Interviewer: An aspartate sits beside a glutamate in an acidic loop of our target, a glutaredoxin-related protein from Amygdalobacter. The binder is an antibody Fv, numbered sequentially along each chain.

Target: MIKVYGMPTCPDCVFVDEQIKDNANFQIIDIGANVRNLREFLSLRDKLEAFLEAKKAGSIGIPCFMLEDGTVSLNPAVVGLKQRTEADVIKGQACSLDGTGC

Starting design: VH: EVQLVESGGGLVQPGGSLRLSCAASGYKFLQHNIHWVRQAPGKGLEWVGMIMPVLDEKRFNPNFKDRFTISADTSKNTAYLQMNSLRAEDTAVYYCATTSVDNPGFVYWGQGTLVTVSS VL: DIQMTQSPSSLSASVGDRVTITCKSSQSLYDTVLGKNGLAWYQQKPGKAPKLLIYWASSLQSGVPSRFSGSGSGTDFTLTISSLQPEDFATYYCQQTYGRVYTFGQGTKVEIK

Predicted structure:
Amino acid sequence: MIKVYGMPTCPDCVFVDEQIKDNANFQIIDIGANVRNLREFLSLRDKLEAFLEAKKAGSIGIPCFMLEDGTVSLNPAVVGLKQRTEADVIKGQACSLDGTGC
Amino acid sequence: EVQLVESGGGLVQPGGSLRLSCAASGYKFLQHNIHWVRQAPGKGLEWVGMIMPVLDEKRFNPNFKDRFTISADTSKNTAYLQMNSLRAEDTAVYYCATTSVDNPGFVYWGQGTLVTVSS
Amino acid sequence: DIQMTQSPSSLSASVGDRVTITCKSSQSLYDTVLGKNGLAWYQQKPGKAPKLLIYWASSLQSGVPSRFSGSGSGTDFTLTISSLQPEDFATYYCQQTYGRVYTFGQGTKVEIK
Repeated sequence: MIKVYGMPTCPDCVFVDEQIKDNANFQIIDIGANVRNLREFLSLRDKLEAFLEAKKAGSIGIPCFMLEDGTVSLNPAVVGLKQRTEADVIKGQACSLDGTGC
Repeated sequence: EVQLVESGGGLVQPGGSLRLSCAASGYKFLQHNIHWVRQAPGKGLEWVGMIMPVLDEKRFNPNFKDRFTISADTSKNTAYLQMNSLRAEDTAVYYCATTSVDNPGFVYWGQGTLVTVSS
Repeated sequence: DIQMTQSPSSLSASVGDRVTITCKSSQSLYDTVLGKNGLAWYQQKPGKAPKLLIYWASSLQSGVPSRFSGSGSGTDFTLTISSLQPEDFATYYCQQTYGRVYTFGQGTKVEIK
């Protein structure tokens, strides 16, 4: 089961959630729902090199994917999903300080 | 260069306990998971379990039914395998291993440490 | 548990021979999300730790000679040594990395005549 860290107010997370709706291979972890989920995500974000570029960009680093083997990636393509495009971002709200994704 | 060094093996009586150590160097400890694999004399390989040091998350082969636990000390770049209620069938060479960043294969292995459970 | 069965248990071959070892799993190792088969091959020489040869069923690990190749999908997998060399005397193991509990095949001992 692949863990997906994100939250409902993140447009990139919503885009991913729409693709995995009713898909038992994925478990959505809402980091806004409780402190425990947020702490788990922050442990990843603060310590893993997978977040280096997100941190430089001022992004939260969501959606974040953790594979069953413990591999962590911010790239939806690694788990067979589409990423929100620039065209989709123009339609929706950006989450980062530089006006890009979450 | 990546190095994994197991230690703590030895002779122990049935019902006894033993803690194995896997000292890691040459890579960033939190970026990779650590696996334990054992091999009984003249036998094949058996996966014991794994730890994800970044989250302290563990997964075990159910054949060990709570007799074994895995932990890590990130300040020492060391993983541990605690073995309790040891049986003669637990006699084996115990290896630790890690994956690379981009595939599930066990690329780096220690030399192994021998555990002998004998009455 | 996913059971892994290797064939043959042992074989004897001459230098230069093409050697084929098969591995069968009790259930499919194909991950439809990743688009990959969770299957690895290892070589182990006496007194040494295993060495990774192949991951994701067919990907050659860096530094492994090109005479080694992996193939197969689903439940049936093959390790091929295209031209056996004297240094290829070893025991070979398949391993599934698809399930929550990883399992190895029982091993295939390759003896050089």

What kind of evidence do we have?

Designer: All structures and binding outcomes here are computed, not measured.

Interviewer: Assuming a variant with heavy Val54 to Ile and heavy Arg59 to Tyr were built, would it be predicted to beat the starting design?

Designer: Probably not; it falls far short, with no reliable placement on the target. Val54 nestles against the target's Leu44, Lys47 and Leu48, and Arg59 hydrogen-bonds to the backbone of target Glu68. Crowding or the lost arginine could be responsible.

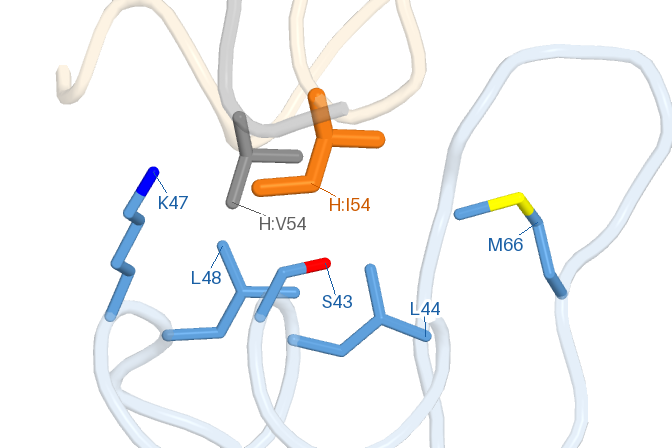
Heavy Val54 to Ile near Leu44, Lys47 and Leu48, with the old side chain gray, the new one orange and target residues blue. Dashes in these pictures mark polar contacts in a single prediction; the text follows the consensus of the predictions, so the two can differ.

Interviewer: With heavy Gln31 to Asp, heavy Glu57 to Asp and light Tyr102 to Phe, is predicted binding stronger or weaker?

Designer: Much weaker, and the docking is uncertain. Originally, Gln31 hydrogen-bonds to the target backbone at Lys47 and Glu49, Glu57 forms a salt bridge with target Lys3, and Tyr102 grazes target Asp69. Shorter side chains might not reach, but this variant cannot separate the causes.

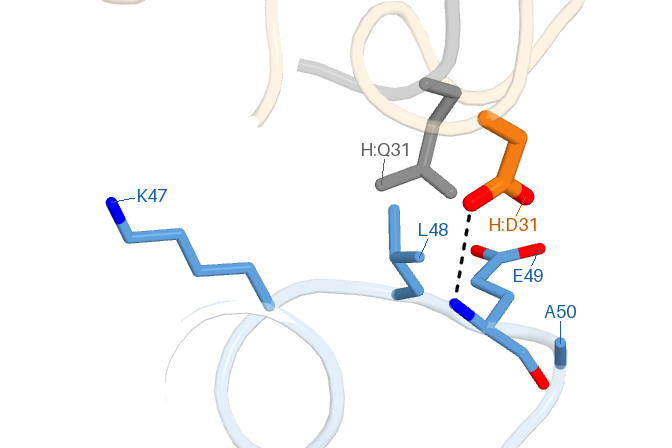
Heavy Gln31 to Asp beside target Lys47, Leu48 and Glu49.

Interviewer: Would one anticipate poorer binding from heavy Leu55 to Ile with light Val33 to Tyr?

Designer: Yes, far poorer binding is anticipated, without a dependable pose. Leu55 lies against target Glu40, Leu44 and Met66, and Val33 against target Ile2, Asn25, Phe26 and Val79. Either largely nonpolar patch may object to a different shape.

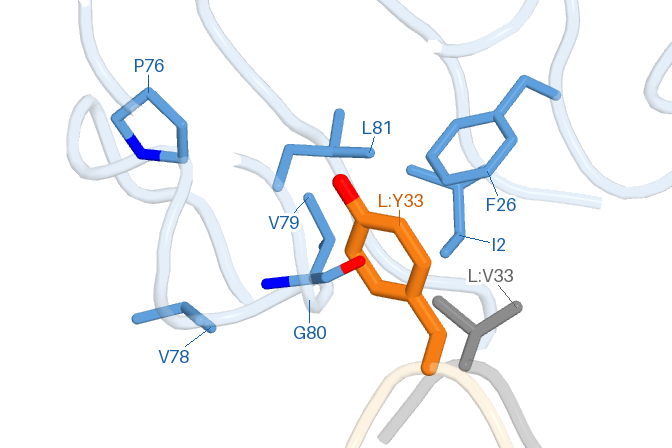
Light Val33 to Tyr, overlaid on the earlier design's pose, near target Ile2, Phe26 and Val79.

Interviewer: What is your verdict on light Val33 to Thr, Leu34 to Tyr and Arg100 to Ser: help, hindrance or neither?

Designer: A large predicted hindrance, leaving no trustworthy complex. Val33 and Leu34 both cover target Val79, and Arg100 pairs with target Glu68. Adding polarity to that patch while removing a salt bridge plausibly costs too much.

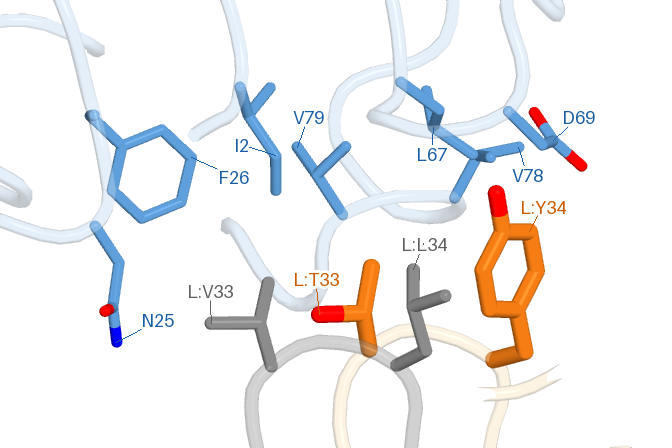
Light Val33 to Thr and Leu34 to Tyr near target Phe26, Leu67 and Val79.

Interviewer: Would light Tyr102 to Phe alone be expected to beat the starting design?

Designer: Probably not; it falls far short and cannot be placed reliably. Tyr102 only brushes target Asp69, so the contacts don't explain this. Still, losing that hydroxyl could by itself account for the earlier result involving this change.

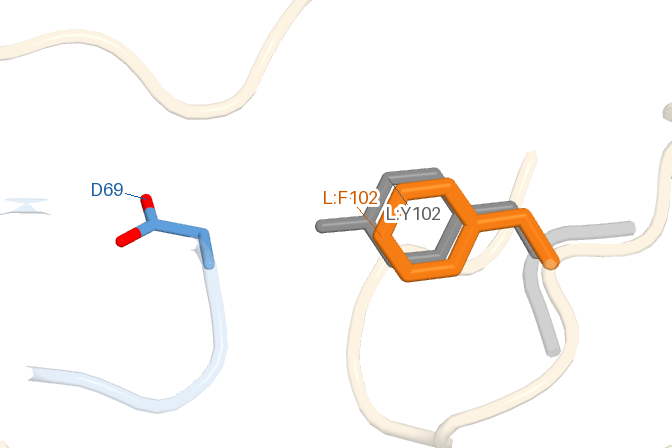
Light Tyr102 to Phe near target Asp69.

Interviewer: With light Leu34 to Ile and Gly35 to Lys, is predicted binding stronger or weaker?

Designer: Stronger, and this becomes the best design so far. Ile34 keeps leucine's contact with target Val79 but gives up Leu67. Position 35 makes no lasting contact before or after, so the gain has no evident source at the interface.

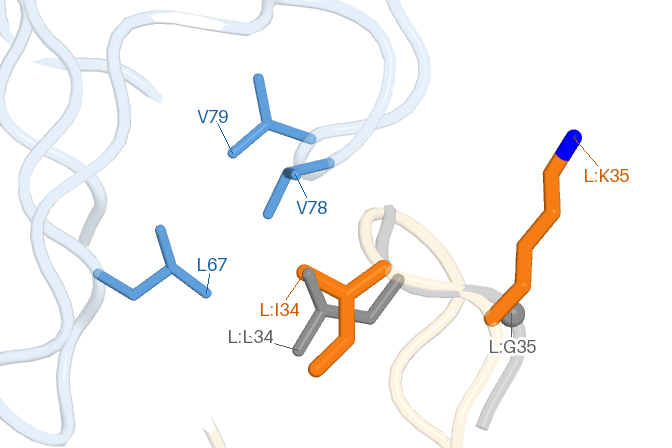
Light Leu34 to Ile and Gly35 to Lys near target Leu67, Val78 and Val79.

Interviewer: Would one anticipate poorer binding from heavy Leu30 to Phe, Asp102 to Ser and Gly105 to Phe?

Designer: No, better binding is anticipated, and all three carry forward. Phe30 rests on target Lys47 as leucine does, position 102 still skims target Thr71, and 105 has no stable contact. Heavy Val101 gains a backbone hydrogen bond with target Val72, and heavy Asn33 shifts its bond from target Asp69 to Gly70. Removing an acid near an acidic loop may help, but no change is isolated.

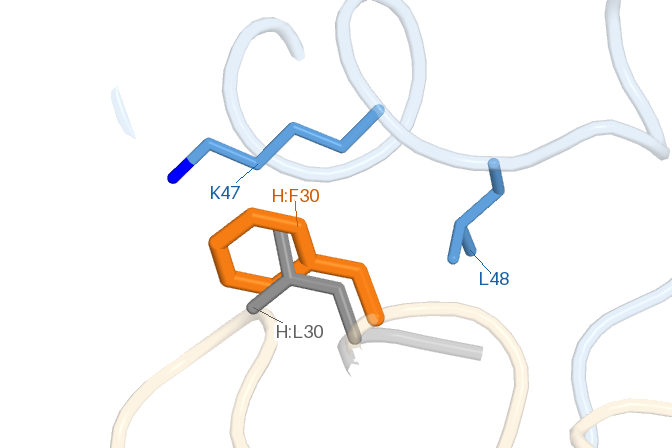
Heavy Leu30 to Phe beside target Lys47 and Leu48.

Interviewer: And your verdict on heavy Pro104 to Phe?

Designer: A predicted hindrance, so proline stays. Phenylalanine adds target Leu67 to proline's contacts with Asp69 and Thr71, but the salt bridge from heavy Lys28 to target Glu49 disappears. The ring may shift the binder, or the loop may need proline's rigidity.

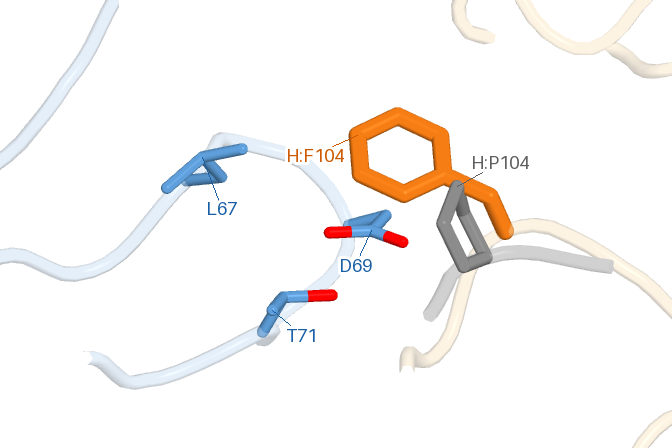
Heavy Pro104 to Phe near target Leu67, Asp69 and Thr71.

Interviewer: Would light Gly38 to Arg be expected to beat the best design so far?

Designer: Most likely, yes, and it is kept. Glycine makes no lasting contact, whereas arginine reaches target Asp69 to form a salt bridge. Heavy Arg59 also gains one with target Glu68. Complementing that acidic loop seems to outweigh the lost hydrogen bonds to target Gly70 and Val72.

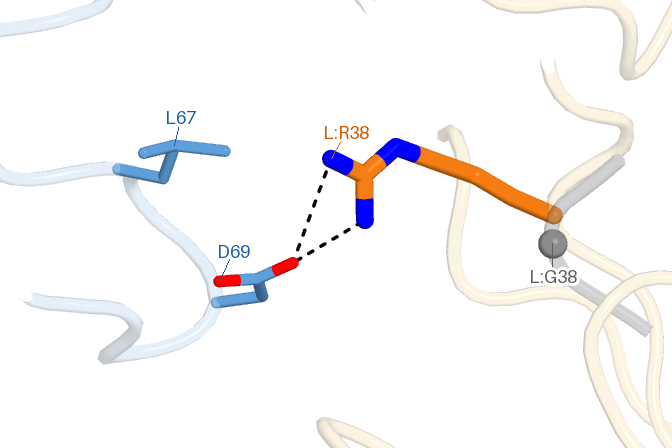
Light Gly38 to Arg near target Leu67 and Asp69.

Interviewer: With heavy Gln31 to Asp alone, is predicted binding stronger or weaker?

Designer: Neither; it is comparable, so glutamine stays. Aspartate keeps the bond to target Glu49's backbone, loses Lys47 and Leu48, and brings like charges together. Heavy Val101 gains contacts with target Leu48 and Val72, perhaps compensating.

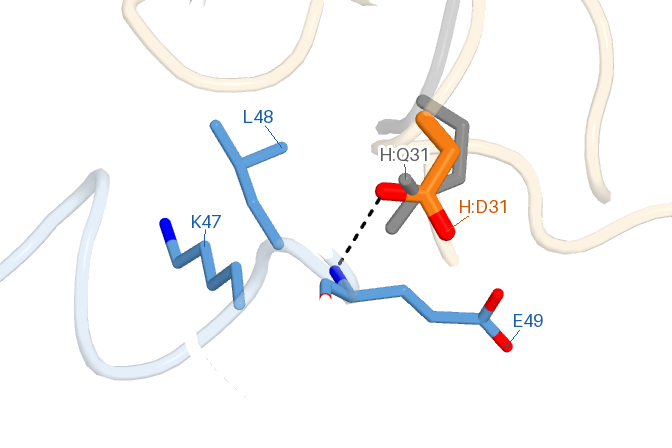
Heavy Gln31 to Asp beside target Lys47, Leu48 and Glu49.

Interviewer: Would one anticipate poorer binding from heavy Val54 to Ile, light Val33 to Asn and light Arg38 to Asn?

Designer: Yes, far poorer binding is anticipated. Ile54 keeps valine's contacts. Light Asn33 gains a backbone bond with target Gly80 but retains only Phe26 of valine's partners, and Asn38 loses the bridge to target Asp69. Those light-chain losses look the likelier causes.

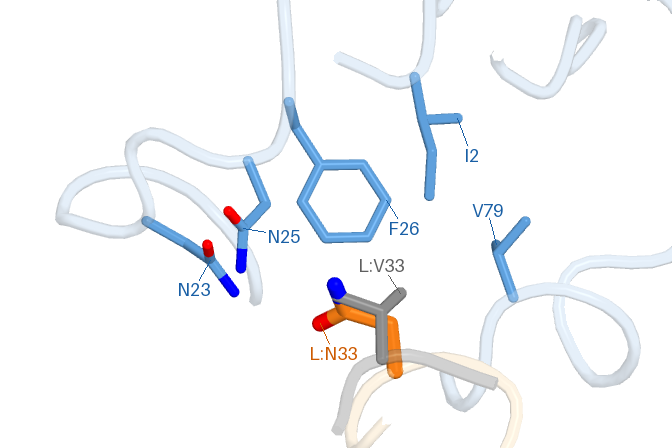
Light Val33 to Asn near target Ile2, Asn25, Phe26 and Val79.

Interviewer: What is your verdict on heavy Asn33 to His with light Val33 to Phe?

Designer: Neither help nor hindrance in the prediction, so neither is kept. Histidine turns a glancing contact into a hydrogen bond with target Gly70's backbone. Phenylalanine keeps valine's partners and adds a backbone bond with target Gly80, so a ring can fit there. Losses elsewhere, including heavy Arg59's salt bridge, may cancel these gains.

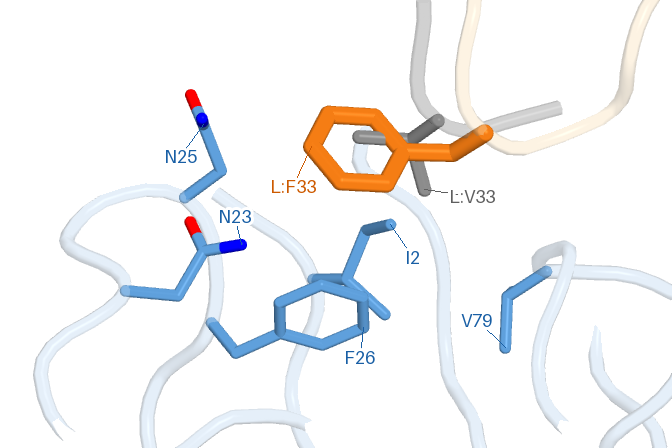
Light Val33 to Phe near target Ile2, Asn25, Phe26 and Val79.

Interviewer: Would light Val33 to Gln with light Arg38 to Asn be expected to beat the best design so far?

Designer: Probably not; it falls far short. Gln33 hydrogen-bonds to target Asn23 and the backbone at Val79 and Gly80, but no longer lies snugly against Asn25 and Val79. Asn38 again loses target Asp69. The new hydrogen bonds apparently cannot repay the combined losses.

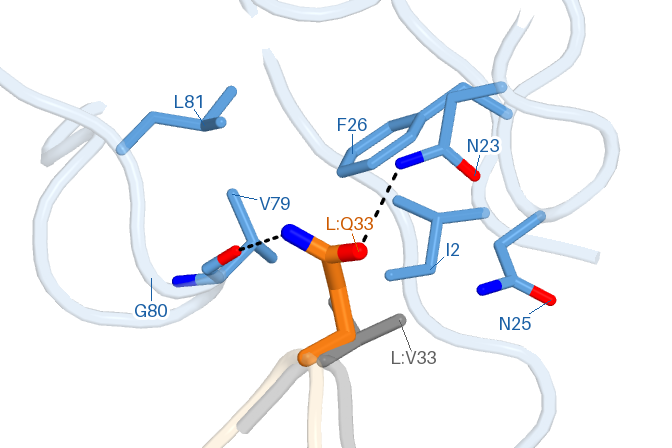
Light Val33 to Gln near target Asn23, Phe26, Val79 and Gly80.

Interviewer: With heavy Phe30 to Trp, Gln31 to Leu and Met52 to Gln, is predicted binding stronger or weaker?

Designer: Much weaker, with no credible docking. Tryptophan adds bulk by target Lys47, leucine cannot make glutamine's side-chain hydrogen bonds, and Gln52 puts a polar group where methionine meets target Met66. Any of these could contribute.

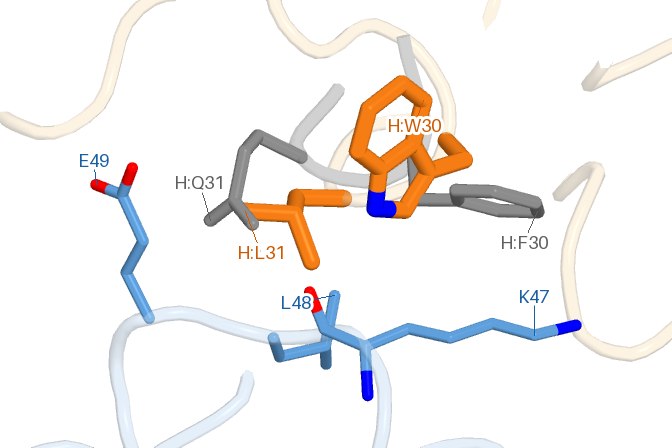
Heavy Gln31 to Leu and Phe30 to Trp, overlaid on the earlier design's pose, beside target Lys47, Leu48 and Glu49.

Interviewer: Would one anticipate poorer binding from heavy Lys28 to Thr, heavy Asn33 to Asp and light Arg38 to Tyr?

Designer: Yes, far poorer binding is anticipated, and the placement is unreliable. The changes remove the positive partners of target Glu49 and Asp69 and put an acid beside Asp69. Charge mismatch is a reasonable suspect.

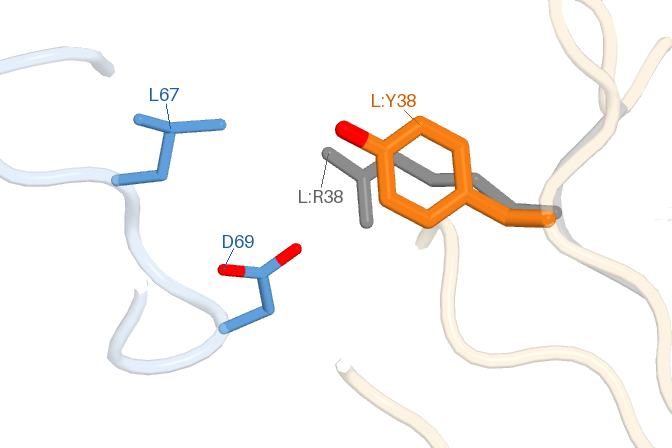
Light Arg38 to Tyr, overlaid on the earlier design's pose, near target Leu67 and Asp69.

Interviewer: And your verdict on heavy Lys28 to Thr, heavy Gln31 to Ser and light Tyr98 to Asp?

Designer: Neither help nor hindrance is predicted, so these are set aside. Thr28 trades the salt bridge with target Glu49 for a hydrogen bond, Ser31 loses glutamine's bonds to the target backbone, and Asp98 newly grazes target Glu68. Heavy Val101 again gains target Leu48 and Val72, possibly making up the difference.

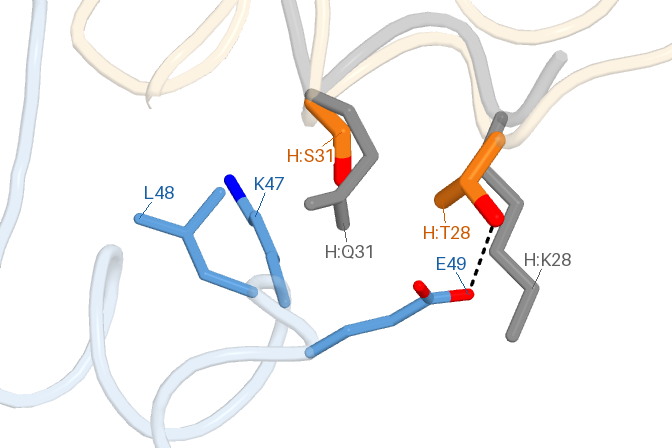
Heavy Gln31 to Ser and Lys28 to Thr beside target Lys47, Leu48 and Glu49.

Interviewer: Which design comes out best overall?

Designer: The one carrying heavy Phe30, Ser102 and Phe105 with light Ile34, Lys35 and Arg38. It is predicted to bind far better than the start, with a confidently modelled interface.

Final design: VH: EVQLVESGGGLVQPGGSLRLSCAASGYKFFQHNIHWVRQAPGKGLEWVGMIMPVLDEKRFNPNFKDRFTISADTSKNTAYLQMNSLRAEDTAVYYCATTSVSNPFFVYWGQGTLVTVSS VL: DIQMTQSPSSLSASVGDRVTITCKSSQSLYDTVIKKNRLAWYQQKPGKAPKLLIYWASSLQSGVPSRFSGSGSGTDFTLTISSLQPEDFATYYCQQTYGRVYTFGQGTKVEIK

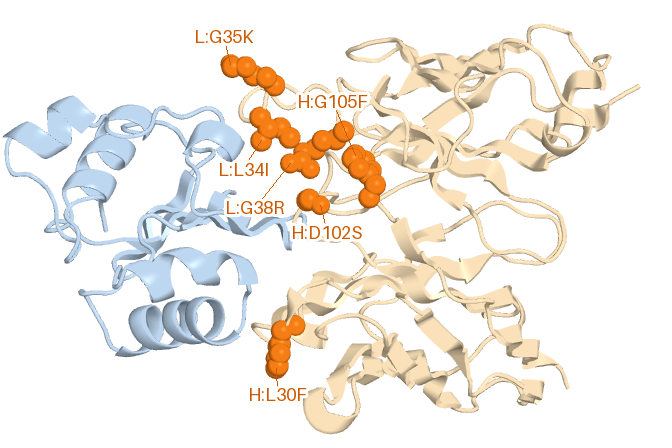
The whole final complex, target pale blue and binder pale orange, with side chains that differ from the start as orange spheres.

Interviewer: So what does this target want from a binder?

Designer: The predictions favor positive charge around its Glu68 and Asp69, supplied by heavy Arg59 and light Arg38 and Arg100. Arg38 has the clearest support, since it helps as a lone change. They also favor nonpolar side chains at heavy 52, 54 and 55, over the target's Leu44, Leu48 and Met66, and valine or phenylalanine at light 33, over its Ile2, Phe26 and Val79. Heavy Lys28 and Gln31, near target Glu49, look more replaceable.

They disfavor phenylalanine in place of light Tyr102 or heavy Pro104. Polar residues at light 33 and the removal of arginines facing the acidic loop also fare poorly, though only in combination with other changes.